# A minibinder on the sheet of a thioesterase domain

The target is a thioesterase domain-containing protein from Alphaproteobacteria. Every structure and outcome described here is computed rather than measured.

Target sequence: MTFDKRAYWQNLLTNTTPPEATAFLGFELIAFDPDAGWVDAAFTLPVQATNPGGDAQGGFVSAMLDEVMSLAGSIVQDGPAMSPTLQMTTSYIRPVPVGQRLIGRGECVRRGRAGIFTQGFLRREDGTLLAQATASCIPRAMPAGT

Starting binder sequence: SNPEDVEEMREILKTRFKTLESIIEEYLNDPESDDPEQRAAVVNALRQDFVQQVKDVMAFFPDVTDEQVAEILLSL

The 76-residue binder lays two helices across the target's strands. Helix 1 runs from the target's R113 past V109 and F121 to R123, and the following loop meets R94. Helix 2 returns over the target's I93 and T89 to F117. Each mutant is compared with the reference, the best design so far. Substitutions are always in the binder.

## The loop and the helix flanks

Problem: The binder's S33 only grazes the target's R94. What does S33D do?

Solution: Predicted affinity holds steady, and the reference stays. D33 forms a salt bridge with R94, perhaps adding little because the binder's D30 already pairs with it.

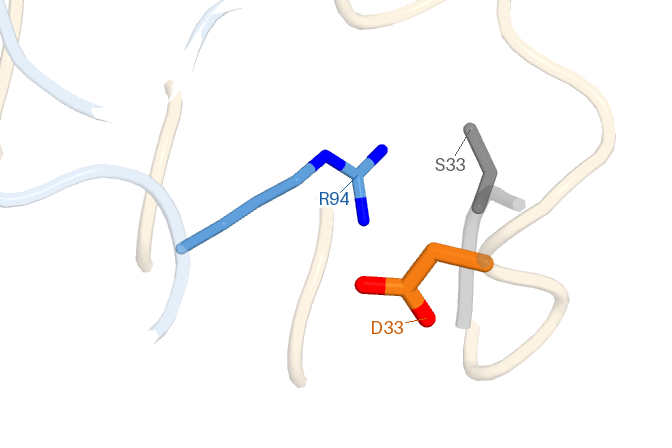
S33D beside the target's R94, with the old side chain gray, the new one orange and target residues blue. The close-ups each come from a single predicted structure, whose polar contacts are dashed; the description keeps to bonds found in a majority of the models.

Problem: S22, on helix 1, has no lasting target contact. How does S22R fare?

Solution: It ranks about level and is not kept. R22 lies against the target's F121, but repulsion from nearby R123 may cancel the gain.

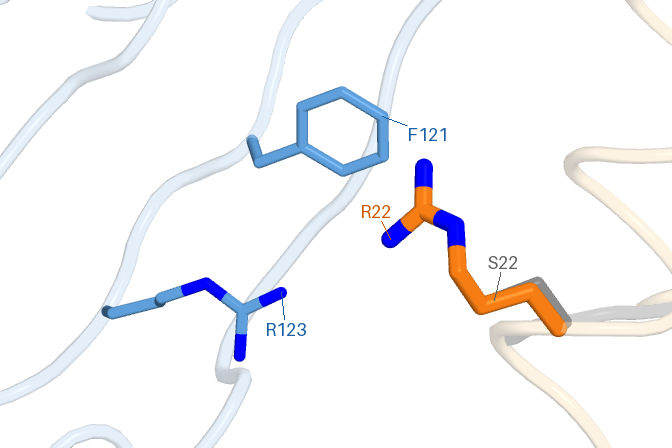
S22R with the target's F121 and R123.

Problem: F61, just past helix 2, rests on the target's A114 and F117. What follows from F61V?

Solution: The substitution is expected to hurt. Valine holds neither contact, probably being too short to cover this nonpolar patch.

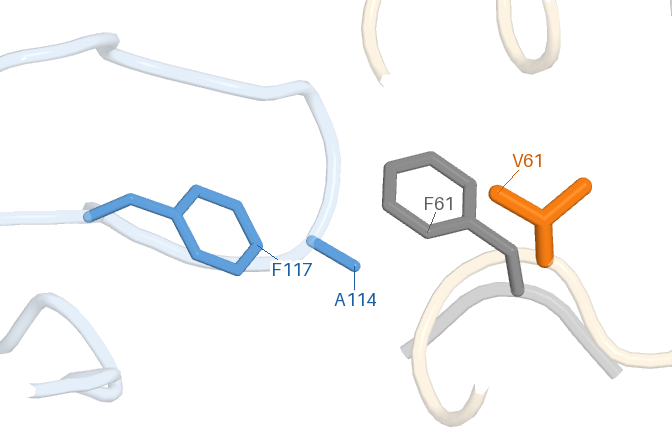
F61V with the target's A114 and F117.

## Along the two helices

Problem: T19 hydrogen-bonds to the target's Q119 and lies against Q119 and F121. What happens with T19K?

Solution: Predicted affinity falls sharply. K19 keeps only the F121 contact, and although hydrogen bonds shift elsewhere in both directions, the site seems to suit a small hydroxyl better than a long, charged chain.

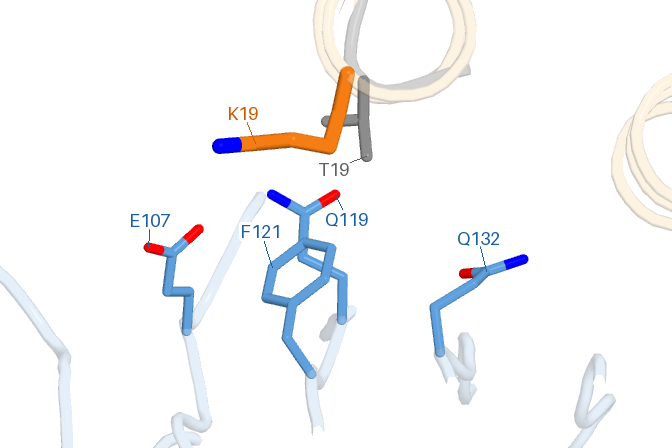
T19K with the target's Q119 and F121.

Problem: On helix 2, L46 touches the target's I93 and V57 touches F117. How do L46Y and V57P do together?

Solution: The mutant is predicted to bind far more weakly. Both contacts persist, but the binder's R16 loses its bond to the target's T118, and Y27 leaves I93. Proline may distort the helix or tyrosine may crowd its neighbors; the two effects cannot be separated.

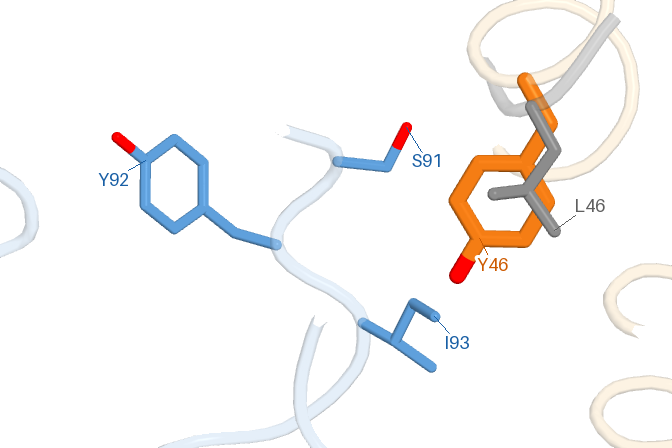
L46Y with the target's S91, Y92 and I93.

Problem: E26 makes a salt bridge with the target's R123. What is the effect of E26L?

Solution: It is predicted to weaken binding greatly. Leucine finds no steady partner, suggesting that the charge pair anchors this end of helix 1.

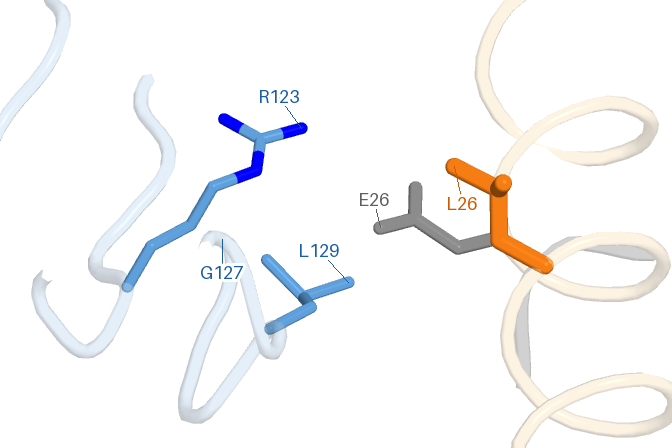
E26L with the target's R123, G127 and L129.

Problem: E8 touches the target's R110 and G112 and bonds to the R113 backbone, while D56 touches Q87 and bonds to T89. What about E8T with D56W?

Solution: The pair ranks lower. T8 now engages only R110, with a hydrogen bond, and W56 keeps only Q87. Either lost bond, or the removal of two acids facing an arginine-rich target, could be responsible.

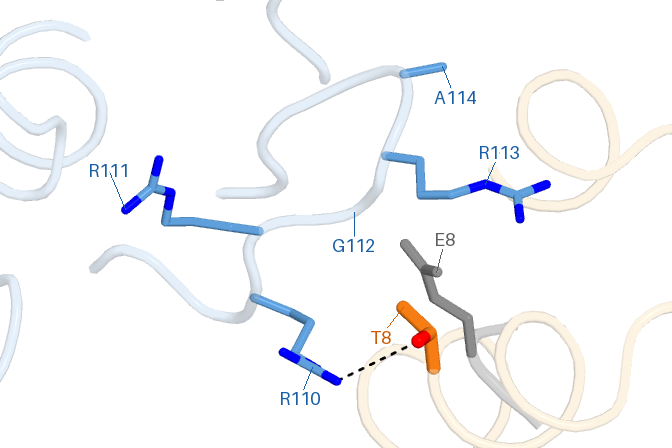
E8T with the target's R110, G112 and R113.

Problem: I23 sits against the target's L129 and Q132. How does I23Y compare?

Solution: It ranks much lower, even though Y23 adds contact with F121 and a hydrogen bond to Q132. The contacts do not explain this, though the ring may be too bulky.

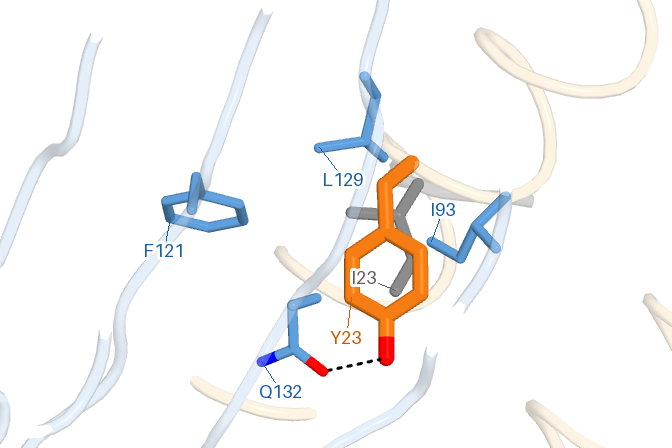
I23Y with the target's F121, L129 and Q132.

## Around the target's V109

Problem: T15 leans on the target's V109, and S33 skims R94. What comes of T15V with S33D?

Solution: Predicted affinity rises, and this mutant becomes the reference. V15 still meets V109, while D33 has no steady contact in this model. Since S33D alone made no difference, the gain likely comes from swapping threonine's hydroxyl for a methyl against a nonpolar partner.

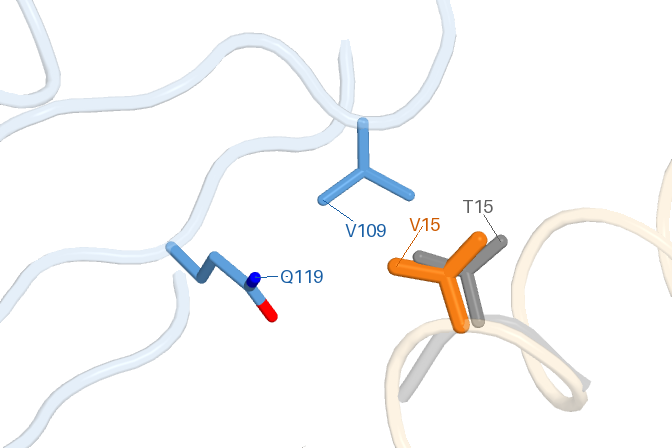
T15V with the target's V109 and Q119.

Problem: I12 lies on the target's R110 and F117, and D30 pairs with R94. What do I12K and D30N do?

Solution: Together they are expected to hurt badly, and no reliable bound arrangement emerges. A lysine beside R110 and a lost charge opposite R94 are both plausible causes.

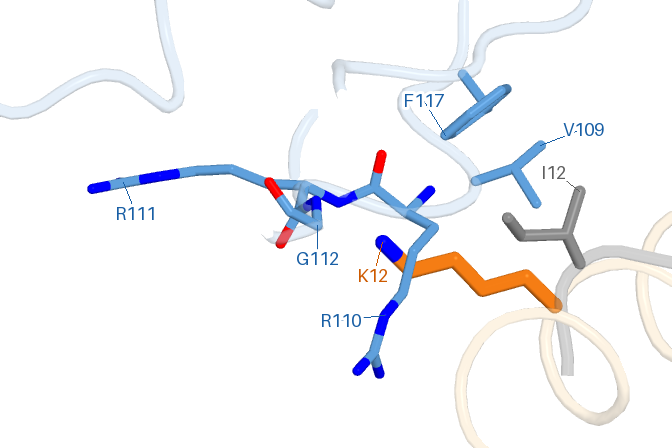
I12K, overlaid on the earlier design's pose, with the target's R110 and F117.

Problem: R16 bonds to the backbone of the target's T118 and A135 and touches T134. What does R16Y bring?

Solution: The mutant is predicted to bind more tightly and takes over as the reference. Y16 keeps the T118 bond and the T134 contact, gives up A135 and gains V109. Its ring probably covers the strands better while still offering a hydrogen bond.

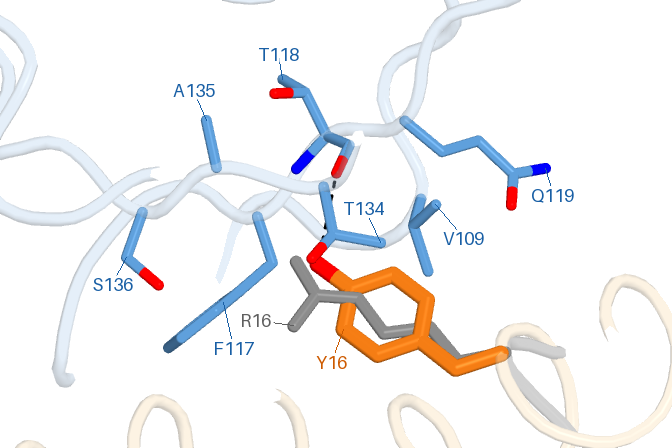
R16Y with the target's V109, T118, T134 and A135.

## The two ends of the interface

Problem: D30 pairs with the target's R94, and F60 spans L86, A114, G115, F117, S136 and I138. How do D30L and F60L fare?

Solution: The ranking barely moves, so the reference stands. L60 retains only L86 and F117, and L30 rests on R94. The binder's D34 picks up a salt bridge to R94, which may compensate.

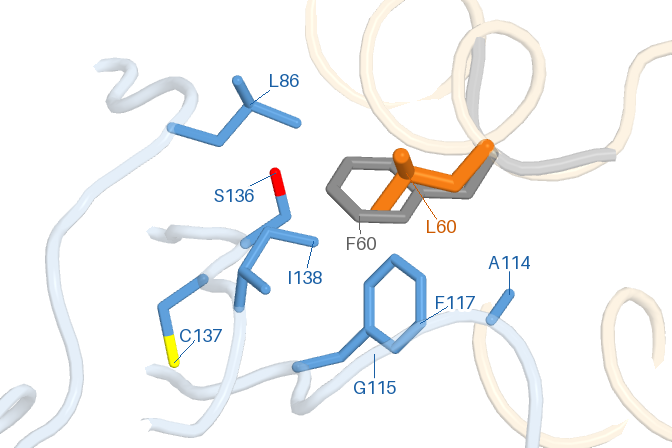
F60L with the target's L86, F117 and I138.

Problem: With E26 bridging to the target's R123 and F60 covering the patch around F117, what results from E26R plus F60D?

Solution: Predicted affinity falls. R26 has no steady contact, D60 touches F117 and bonds to S136, and the binder's E4 and E8 lose their salt bridges to R113. Losing the R123 pair fits the E26L result, but an acid on a nonpolar patch may also cost something.

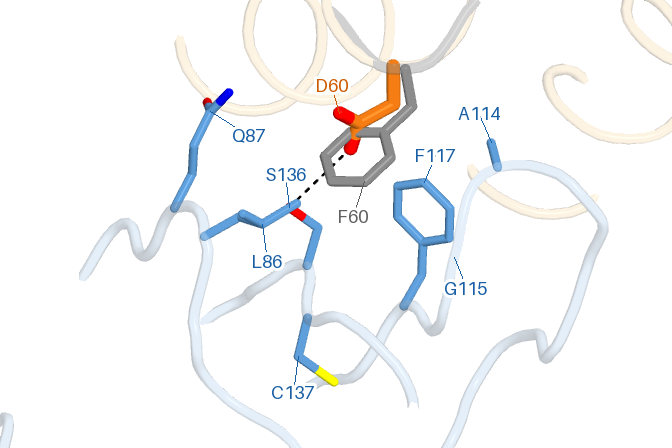
F60D with the target's L86, F117 and S136.

Problem: Y27 rests on the target's I93 and R94. What happens when Y27V accompanies F60T, on the patch around F117?

Solution: Predicted binding is much the same, and neither is kept. V27 hardly reaches I93, though the binder's V42 now touches it, and T60 keeps A114 and F117. These two rings appear less important than their contacts suggest.

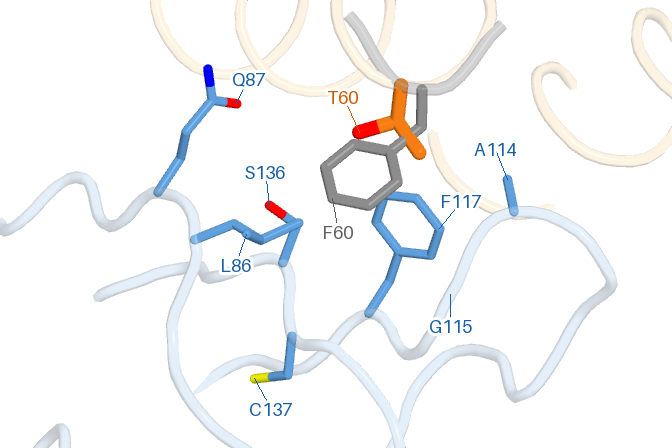
F60T with the target's A114, F117 and S136.

Problem: E4 forms a salt bridge with the target's R113, and A59 brushes Q87. What do E4R and A59E change?

Solution: The mutant ranks alongside the reference, which stays. R4 puts like charge near R113, and E59 still only brushes Q87. Solvent may screen the charges at these edges.

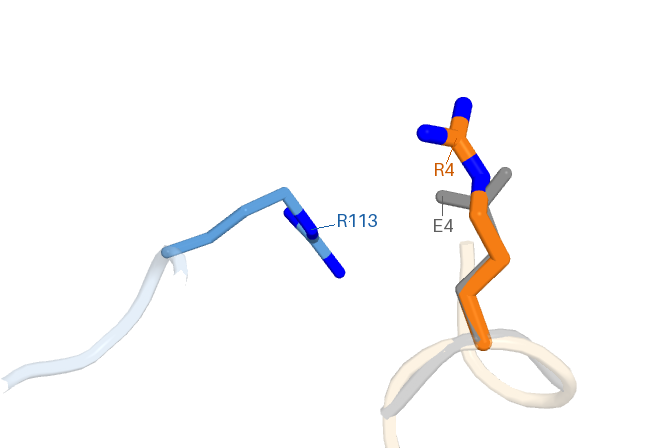
E4R with the target's R113.

Problem: What does E4K alone do at that same salt bridge to the target's R113?

Solution: Predicted affinity is essentially unchanged, as is the reference. K4 scarcely meets R113, so this bridge looks dispensable, perhaps because the binder's D5 and E8 also serve that arginine.

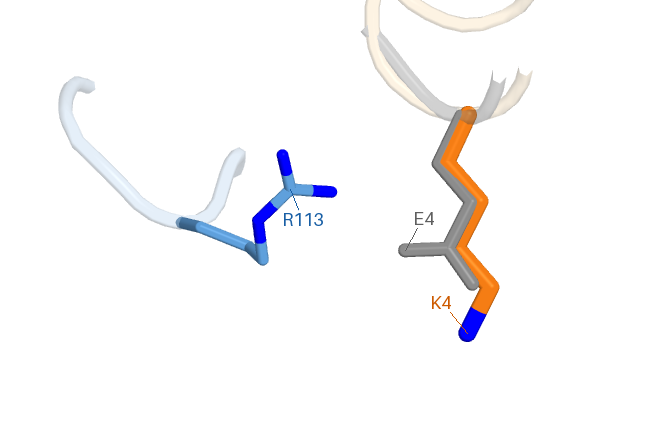
E4K with the target's R113.

## The middle of the sheet

Problem: V15 contacts the target's V109. How does V15I compare?

Solution: The two rank about equally, and valine stays. Isoleucine makes the same contact, its extra carbon apparently adding nothing.

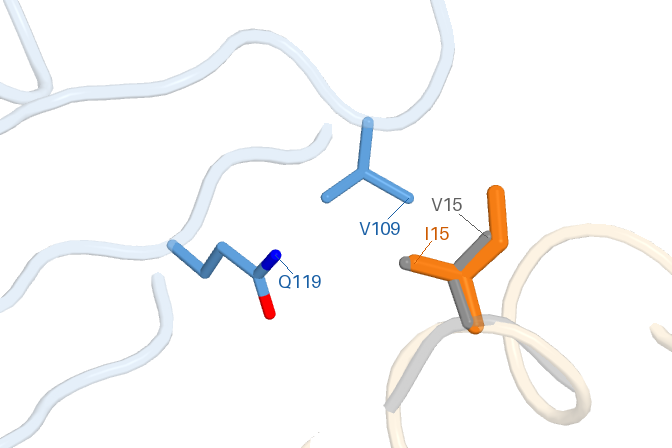
V15I with the target's V109 and Q119.

Problem: Y16 covers the target's V109 and T134 and bonds to the T118 backbone. What follows from Y16S?

Solution: This is predicted to weaken binding severely. S16 loses all steady contact, and the binder's Q53 and D56 let go of the target's T89. A hydroxyl evidently needs the reach to get to the strands, which arginine and tyrosine both have.

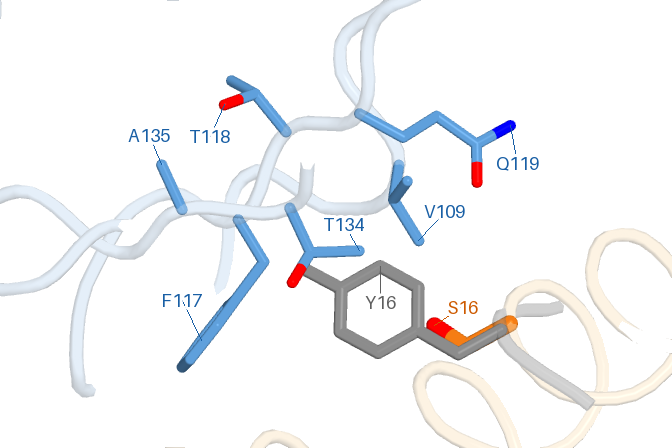
Y16S with the target's V109, T118 and T134.

Problem: Q53, on helix 2, touches the target's T89 and T134. What is the effect of Q53L?

Solution: The mutant ranks lower. L53 keeps only T134, and although the binder's Y16 gains contacts, D56 loses its bond to T89 and F61 leaves F117. A polar side chain may sit better between these threonines.

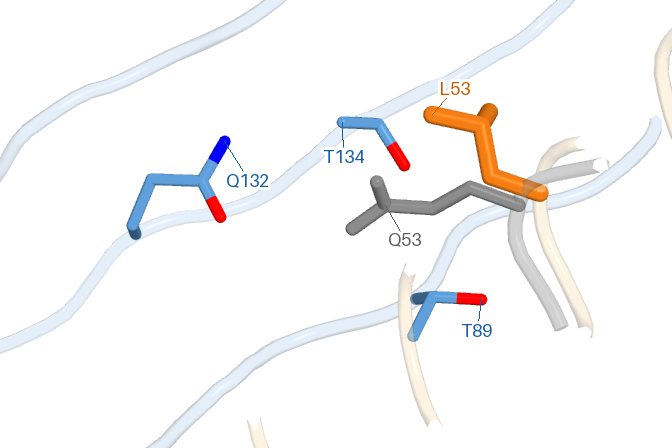
Q53L with the target's T89, Q132 and T134.

## What this target wants

The best design carries T15V, R16Y and S33D. It ranks far above the start, with a confidently modelled interface in which D33 pairs with the target's R94.

Final binder sequence: SNPEDVEEMREILKVYFKTLESIIEEYLNDPEDDDPEQRAAVVNALRQDFVQQVKDVMAFFPDVTDEQVAEILLSL

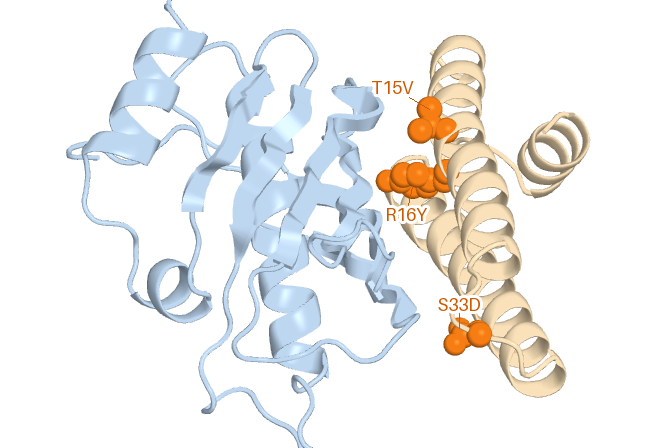
The whole final complex, with the target pale blue, the binder pale orange and side chains that differ from the start as orange spheres.

The predictions favor a helix 1 with valine or isoleucine at 15 against the target's V109, and tyrosine at 16 reaching the T118 backbone. They favor a small hydrogen-bonding residue at 19 facing Q119, isoleucine over tyrosine at 23, and an acid at 26 opposite R123. On the binder's other side, they prefer glutamine at 53 by the target's threonines and phenylalanine at 61 on A114 and F117.

Binder positions 4, 22 and 33 look tolerant, as do 27, 30, 59 and 60 in certain pairs. The predictions argue against shortening 16 or 61, placing lysine at 19 and removing the acid at 26. They also disfavor I12K with D30N, L46Y with V57P, E8T with D56W and E26R with F60D, though each member's share is unresolved.